Biochemist: How does an antibody grip a surface where small greasy patches lie among acids, amides and a few positive charges? Covering the patches takes water away from polar groups, which then need new partners. That is the problem at this site, made largely of strands and loops, on a cadherin domain-containing protein from Helicina.

The target sequence is: MATPANIGVNNHKNVLTFDRTSSDLKDLKDRNFSFTIVDAGDGQSQAEFQIADNNGQVLRKNVSKPFPAGAIQKKSAKLTKDAYVVEVKKQSNITLDDYF

The starting antibody Fv is: VH: DVQLQESGPSLVKPSQTLSLTCSVTGDSINDGFWSWIRKFPGNRLEYMGFVFFSGLTNYNPSLKSRISITRDTSKNQYYLDLNSVTTEDTATYYCANLQYGYWGQGTLVTVSA VL: DIVLTQSPATLSVTPGNSVSLSCRASQSVEQFLHWYQQKSHESPRLLIKYGTYRRSGIPSRFSGSGSGTDFTLSINSVETEDFGMYFCQQDLSRPVTFGGGTKLEIK

Predicted complex (target, then binder):
């Protein structure tokens, strides 16, 4: 059964981090992680984060609060030793902590 | 303006393999989860499985020995193969990306001798 | 598998009246419960994501509530185009599962 992922926020660097140091996550690869921005209606979007194991079973899942459509966009994502790191592009009036 | 379109035979004989194609336009299958879902007579929906952009697959255990979902990213298409079909596999088959709420129009496949 | 139980199986309503459709999960799906409408000969149409968030283009008479195991889709002042099947769907646990549906029909 999946548990929520805690999201680290670096608003100055436009980076979201998802800890992967626990034993059930440490051997996973990039393909097991997903960060997707989806339509939320009323001119808004949400970000959905998910980690699945090699059998496709969901291990962690989270969804952001809604933000204005286009206000936050995925720029890149990479897996590091300790975290899945997502770089975003955001509008200057956005504080990532308000949504994550 | 993302569109998903199923194509393939509408009639398949028992014991044969049902093979369908989903053609995706307006978005790339290089991101997200690309699924097959079927609707039986009587309005029951069954999630069959997905292929993830990385090639990772997940299949409903009820179909695991019979199902294969594959992709061709150069054609922006993904595929369903369902082996050893019986009349119980008669259904409307949809390709879908549930993260975004994208569904194809559906294609009725009848399994009949 | 997580079983989603929808009730009632059929709901007859006179246009203009309001209705509520229930979806109950066999174990918590948190907010990862989504609502679809499917009219005859059409593909499912996503109405509500994450229990409460109405999709772009969906009329405001549709609303969702609940989390965990008990979810409700409400339709205020049902219109004639609203008749059809309504499904809930969860994607917290694999496999993804759908409810058995509620048929909304004219009284």
């Amino acid at each position: 059964m999946a548990t929520p992922a805690n999201i680290g926020v670096n608003n100055h660097k436009n980076v979201l981090t998802f800890d992967r140091t626990s034993s059930d996550l440490k051997d996973l690869k990039d393909r097991n992680f997903s960060f997707t921005i989806v339509d939320a209606g009323d001119g808004q979007s949400q970000a959905e984060f998910q980690i699945a194991d090699n059998n496709g079973q969901v291990l962690r899942k989270n969804v952001s609060k809604p933000f204005p459509a286009g206000a936050i966009q995925k720029k890149s994502a990479k897996l590091t030793k300790d975290a899945y790191v997502v770089e975003v592009k955001k509008q200057s009036n956005i504080t990532l902590d308000d949504y994550f | 303006d993302v569109q998903l379109q199923e194509s393939g035979p509408s009639l398949v004989k028992p014991s044969q393999t049902l093979s369908l194609t989903c053609s995706v336009t307006g978005d790339s299958i290089n991101d997200g989860f690309w699924s097959w879902i079927r609707k039986f007579p009587g309005n029951r929906l069954e999630y069959m499985g997905f292929v993830f952009f990385s090639g990772l697959t997940n299949y409903n255990p009820s179909l695991k020995s019979r199902i294969s979902i594959t992709r061709d990213t150069s054609k922006n298409q993904y595929y369903l193969d369902l082996n050893s079909v019986t009349t119980e596999d008669t259904a409307t088959y949809y390709c879908a990306n549930l993260q975004y709420g994208y569904w194809g129009q559906g294609t009725l496949v009848t399994v009949s001798a | 598998d997580i079983v989603l139980t929808q009730s009632p199986a059929t709901l007859s309503v006179t246009p203009g009246n309001s209705v509520s459709l229930s979806c109950r999960a066999s174990q918590s799906v948190e907010q990862f419960l989504h609502w679809y409408q499917q009219k005859s000969h059409e593909s499912p149409r996503l109405l509500i994501k994450y229990g409460t968030y109405r999709r772009s283009g969906i009329p405001s008479r549709f609303s969702g509530s609940g989390s965990g195991t008990d979810f409700t889709l409400s339709i205020n002042s049902v219109e004639t185009e609203d008749f059809g099947m309504y499904f809930c769907q969860q994607d917290l646990s694999r496999p993804v599962t759908f409810g058995g549906g509620t048929k909304l029909e004219i009284k």

Structural biologist: All the structures and binding outcomes we discuss are computed, not measured. Numbering runs sequentially along each chain and follows no antibody scheme. Each candidate is compared with the parent sequence, meaning the best design up to that point.

Biochemist: What happens with heavy Q99->E / light Y50->F / light R54->E?

Structural biologist: It comes out far behind in the prediction, with no reliable pose. In the parent, light Y50 hydrogen-bonds to target E48, and light R54 forms a salt bridge with target D42. Phenylalanine lacks the hydroxyl, and both new glutamates would sit near target acids, so lost bonds and repulsion may both contribute.

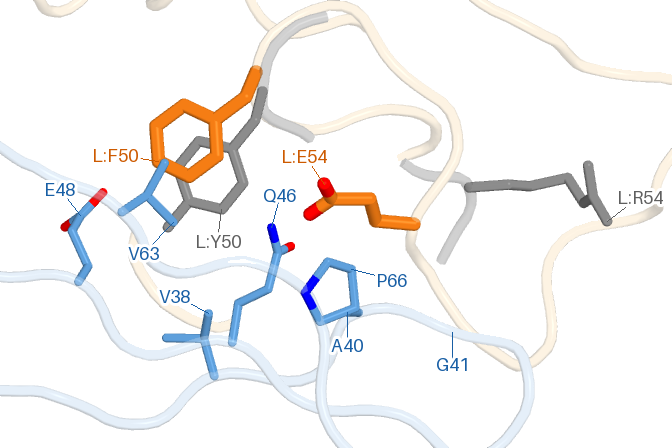
Light Y50->F / light R54->E are laid onto the parent's pose near target Q46, E48 and V63, with old side chains gray, new ones orange and target residues blue. The close-ups each come from a single predicted structure, whose polar contacts are dashed; some don't hold up in repeat predictions, and the text doesn't count them.

Biochemist: And heavy D31->E / heavy S54->N / heavy Y100->P?

Structural biologist: That is a far poorer predicted binder, and its placement is uncertain. Heavy D31 has no steady contact to lose, while heavy S54 rests against target R31. I suspect the proline most, since it removes the CDR-H3 ring covering target T36 and V38 and constrains the backbone, but it is not tested alone.

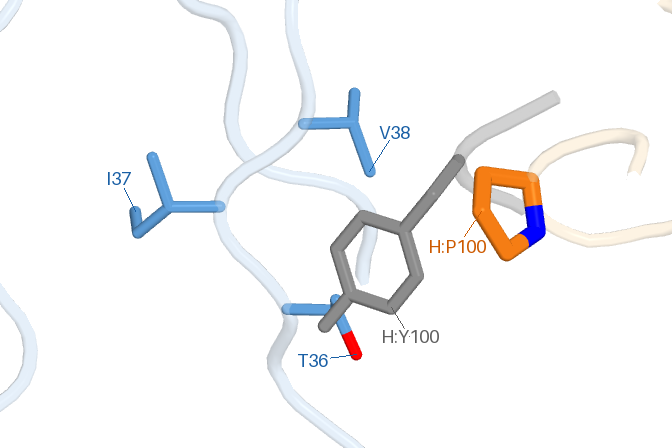
Heavy Y100->P is shown beside target T36, I37 and V38.

Biochemist: What about light Y50->E / light D91->I?

Structural biologist: The prediction puts it far behind, without a settled pose. Light D91 pairs with target K61, though it also lies near the like charge of target E48. Isoleucine removes that repulsion but gives up the salt bridge, and glutamate at light 50 probably brings fresh repulsion with the same acid.

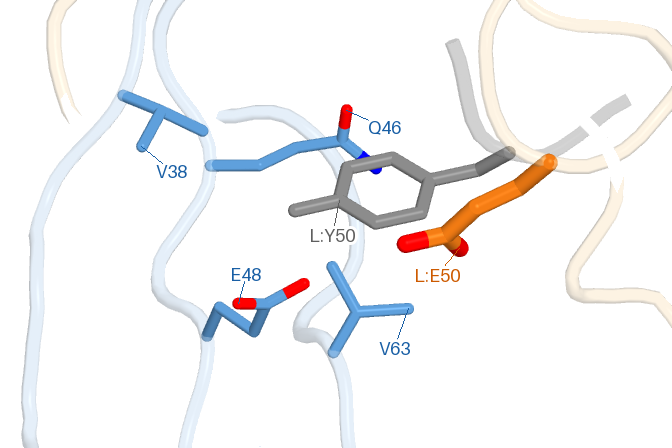
Light Y50->E is overlaid on the parent's pose near target Q46, E48 and V63.

Biochemist: How does heavy S54->W / heavy L56->S / light Y53->V fare?

Structural biologist: It is a much poorer predicted binder, with no dependable complex to inspect. In the parent, heavy L56 lies against target N54, and light Y53 against target Q46 and P66. Shrinking both plausibly loses that packing, while tryptophan may crowd target R31.

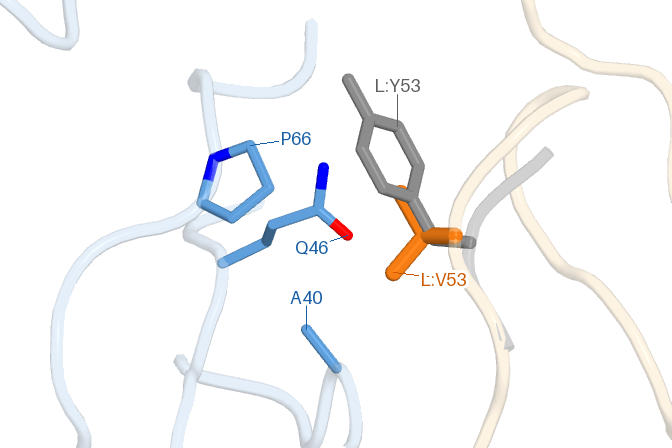
Light Y53->V appears with target A40, Q46 and P66.

Biochemist: Take heavy S54->G / light F32->S / light S56->G.

Structural biologist: This candidate falls far behind in the prediction and finds no convincing position. The ring of light F32 spans target K61, N62 and V63, a stretch that serine is too small to cover. The two glycines may also loosen their loops.

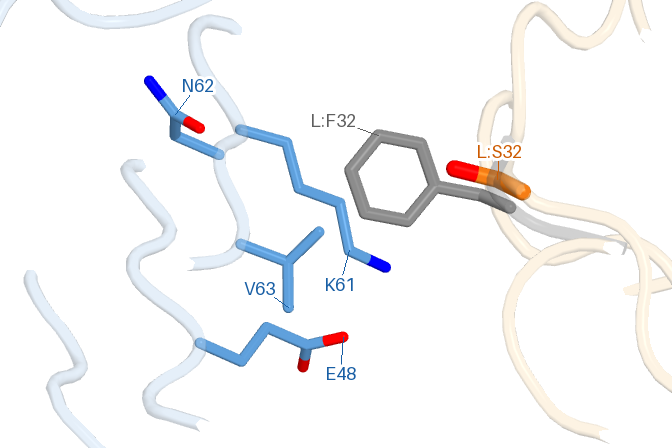
Light F32->S is placed on the parent's pose beside target K61, N62 and V63.

Biochemist: What does heavy S54->N / light R55->Q do?

Structural biologist: It makes a far poorer predicted binder, again without a trustworthy pose. Light R55 forms a salt bridge with target D39, which neutral glutamine cannot do. That loss may matter in this parent, though I cannot separate it from the asparagine introduced beside target R31.

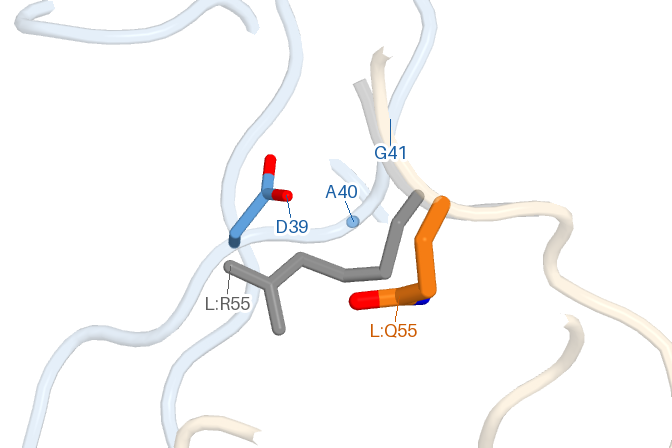
Light R55->Q is drawn with target D39, A40 and G41.

Biochemist: And heavy L56->Y / light D91->V?

Structural biologist: It lands far behind in the prediction, so the starting design remains the parent sequence. With no clear pose, I can only infer that valine forfeits the charge pairing with target K61, and that tyrosine may fit less well than leucine against target N54.

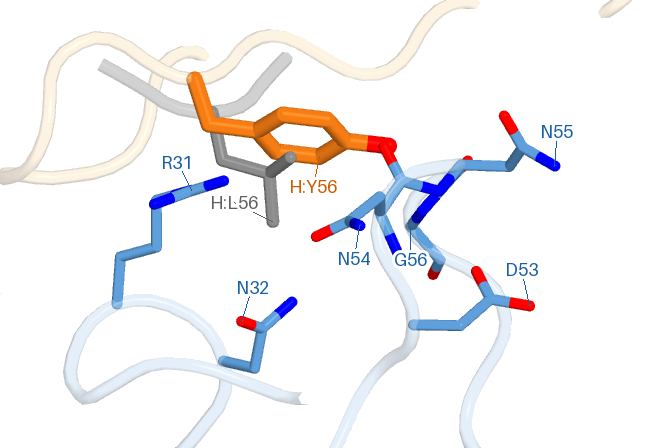
Heavy L56->Y is superimposed on the parent's pose near target R31, N54 and G56.

Biochemist: What comes of light T52->I / light R94->Y?

Structural biologist: A far better predicted binder, and both mutations enter the parent sequence. Light R94 hydrogen-bonds to target Q50 and the backbone of target G56. Tyrosine gives those up, stays against target V58 and hydrogen-bonds to target K61. A neutral ring may suit a spot between valine and lysine better than another positive charge.

Meanwhile, heavy F53 gains contact with target S34, and heavy S54 and L56 make new contacts with target R31. Light 52 has no steady contact before or after, which points toward the tyrosine without isolating its effect.

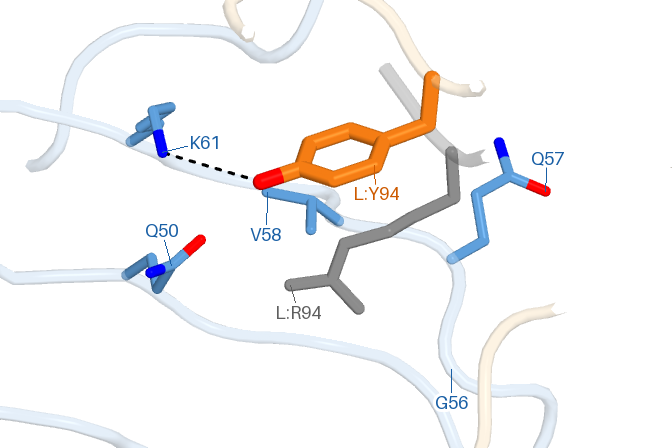
Light R94->Y is shown among target Q50, V58 and K61.

Biochemist: From that parent, how about heavy F52->N / light Y50->H?

Structural biologist: It comes out ahead in the prediction, and both mutations are kept. Like tyrosine, histidine touches target V63 and hydrogen-bonds to target E48, but it also bonds to target Q46. Its two ring nitrogens seem suited to those polar neighbours. Heavy Q99 gains a hydrogen bond to target T36, and the light Y94 backbone gains one to target Q57.

There are costs, since heavy 52 loses its packing against target N32, F33 and S34, and heavy S54 loses its bond to the target R31 backbone. The gain belongs to the pair.

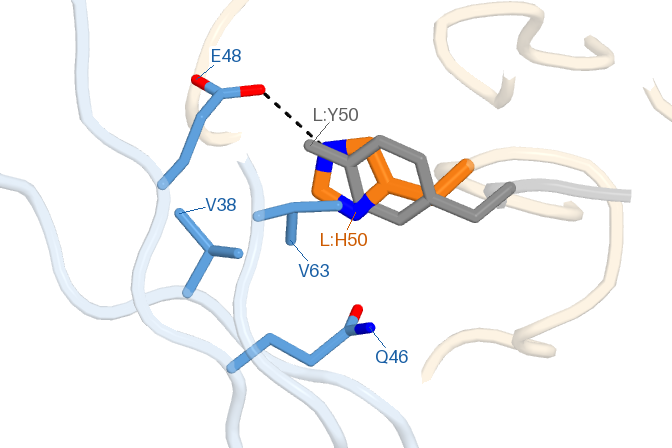
Light Y50->H appears beside target Q46, E48 and V63.

Biochemist: What happens with heavy L56->T / heavy N58->Y?

Structural biologist: The prediction leaves it far behind, with its pose unresolved. Heavy L56 touches target R31 and N54, and heavy N58 hydrogen-bonds to the backbone of target N55. Threonine has less reach, and tyrosine probably cannot put a bonding group where the short amide does.

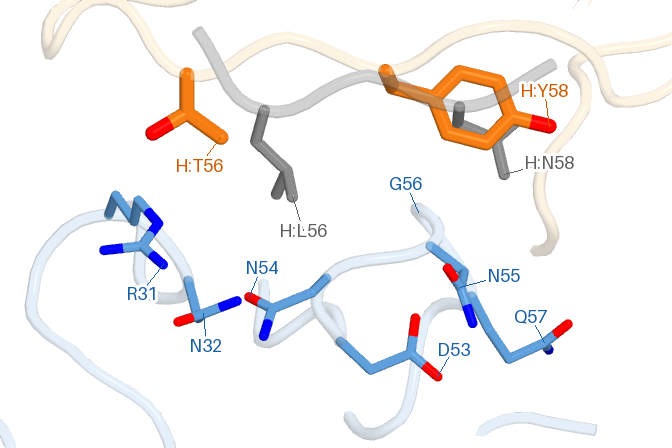
Heavy L56->T / heavy N58->Y are drawn near target R31, N54 and N55.

Biochemist: And light Q31->Y / light F32->E?

Structural biologist: That candidate is a much poorer predicted binder and cannot be placed with confidence. Light Q31 only grazes target V63, whereas light F32 covers target K61 through V63. Glutamate might seem a partner for that lysine, but it removes the aromatic face, as serine does, and would lie near target E48.

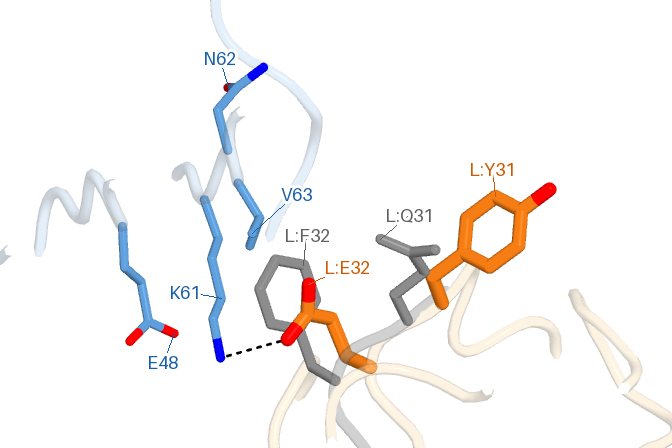
Light Q31->Y / light F32->E are shown with target E48, K61, N62 and V63.

Biochemist: How does heavy S54->N / heavy T57->I / light R55->Q fare?

Structural biologist: It is a better predicted binder, and all three mutations join the parent sequence. Light Q55 stays against target D39, exchanging the salt bridge for a hydrogen bond to that residue's backbone. Heavy 54 still touches target R31, and heavy 57 still only brushes target N54 through G56, so the contacts do not really explain the gain.

Two of these mutations come out far behind in the prediction when made together on the starting design. The isoleucine, the intervening mutations or both presumably make the difference.

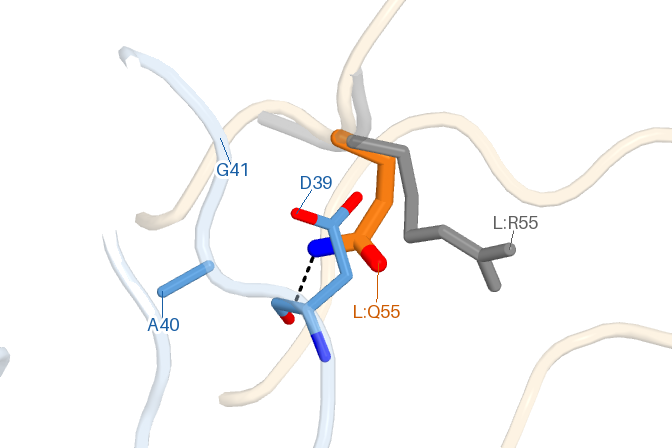
Light R55->Q is seen beside target D39, A40 and G41.

Biochemist: What about heavy F33->L / heavy N58->R?

Structural biologist: It drops far behind in the prediction. Leucine loses the ring's contact with target S34. Arginine keeps the bond to the target N55 backbone and adds packing there, but other contacts lapse, including light Y94 with target V58 and heavy L56 with target G56. Accommodating the long side chain may disturb its neighbours.

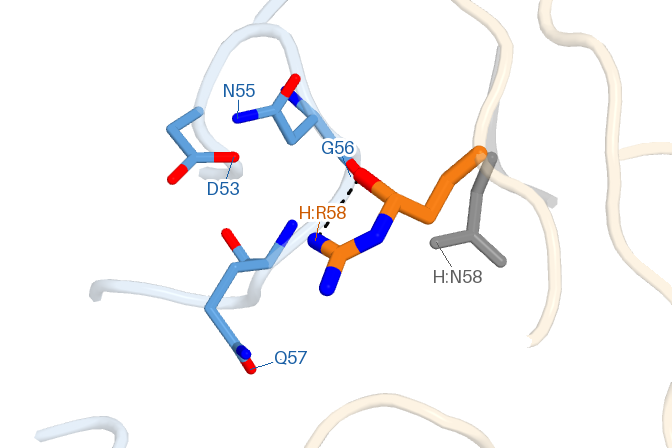
Heavy N58->R is shown near target D53, N55, G56 and Q57.

Biochemist: And heavy F33->L / heavy F53->V?

Structural biologist: It comes out about level in the prediction, so the parent sequence stays. Heavy 33 again leaves target S34, and heavy 53 loses a faint touch on target F33, while the heavy G55 backbone gains a bond to target R31. Since the same leucine is tolerated here, arginine looks the likelier cause of the previous result.

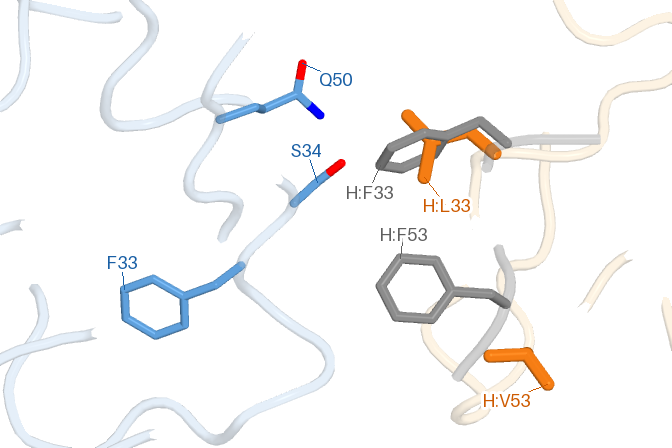
Heavy F33->L / heavy F53->V appear with target F33, S34 and Q50.

Biochemist: What does heavy G55->E / light H50->L / light D91->E give?

Structural biologist: A far poorer predicted binder. Leucine still touches target V63 but cannot hydrogen-bond to target Q46 or E48, which is a plausible cost. Light E91 keeps the salt bridge to target K61 but loses the backbone hydrogen bond, and remains near target E48. Heavy E55 finds no steady partner. Any of the three could contribute.

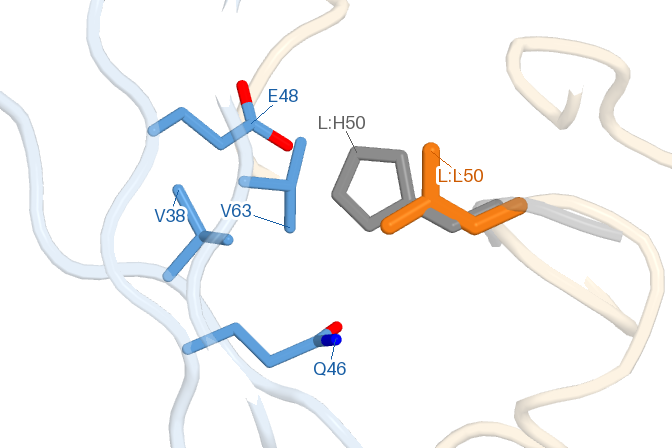
Light H50->L is drawn beside target Q46, E48 and V63.

Biochemist: How about heavy F33->Y / heavy L56->P?

Structural biologist: It comes out behind in the prediction. Tyrosine gains a hydrogen bond to target Q50, but proline only skims target N54 and G56, where leucine sits snugly. Heavy N54 also loses its packing against target R31, as does heavy Q99 against target T36. Those losses seem to outweigh the new bond.

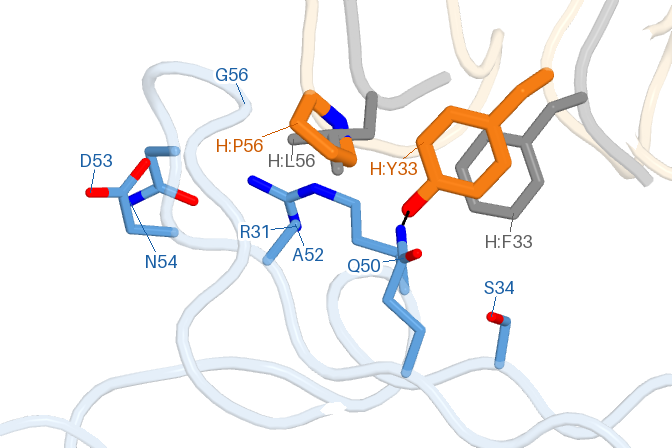
Heavy F33->Y / heavy L56->P are shown among target R31, S34, Q50, N54 and G56.

Biochemist: Which design is best overall?

Structural biologist: The one carrying heavy F52->N / heavy S54->N / heavy T57->I with light Y50->H / light T52->I / light R55->Q / light R94->Y. It is a far better predicted binder than the start, and its interface is modelled with confidence.

Its sequence is: VH: DVQLQESGPSLVKPSQTLSLTCSVTGDSINDGFWSWIRKFPGNRLEYMGFVNFNGLINYNPSLKSRISITRDTSKNQYYLDLNSVTTEDTATYYCANLQYGYWGQGTLVTVSA VL: DIVLTQSPATLSVTPGNSVSLSCRASQSVEQFLHWYQQKSHESPRLLIKHGIYRQSGIPSRFSGSGSGTDFTLSINSVETEDFGMYFCQQDLSYPVTFGGGTKLEIK

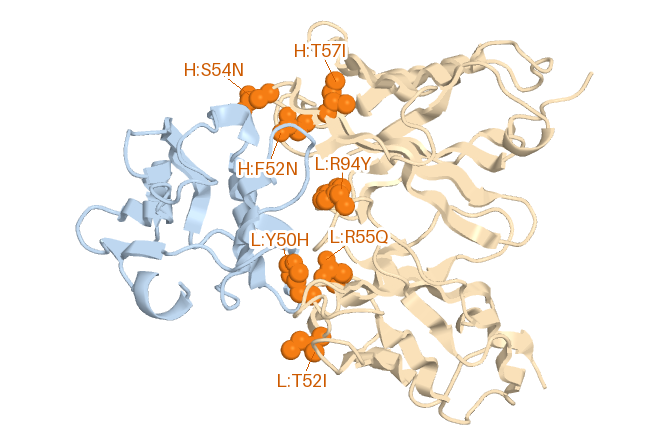
The whole final complex shows the target in pale blue and the binder in pale orange, with side chains that differ from the start as orange spheres.

Biochemist: So what does this target want from a binder?

Structural biologist: The predictions favor rings over its valines, with heavy Y100 on target V38, light F32 on target V63 and light Y94 on target V58. Light Y53 similarly covers target P66. The polar groups are best given partners: light H50 for target Q46 and E48, light D91 for target K61, and light R54 for target D42. At target D39, neutral hydrogen bonding from light Q55 and S56 can suffice. Along the target loop from N54 to G56, the favored pair is leucine at heavy 56 and a short amide at heavy 58, while heavy 33 and 53 tolerate smaller hydrophobic residues together.

Because the mutations come in groups, these preferences are inferences. Still, the predictions argue against stripping the rings from heavy 100, light 32 or light 53, adding acids beside the target's acids, making light 91 hydrophobic, or leaving light 50 unable to donate a hydrogen bond.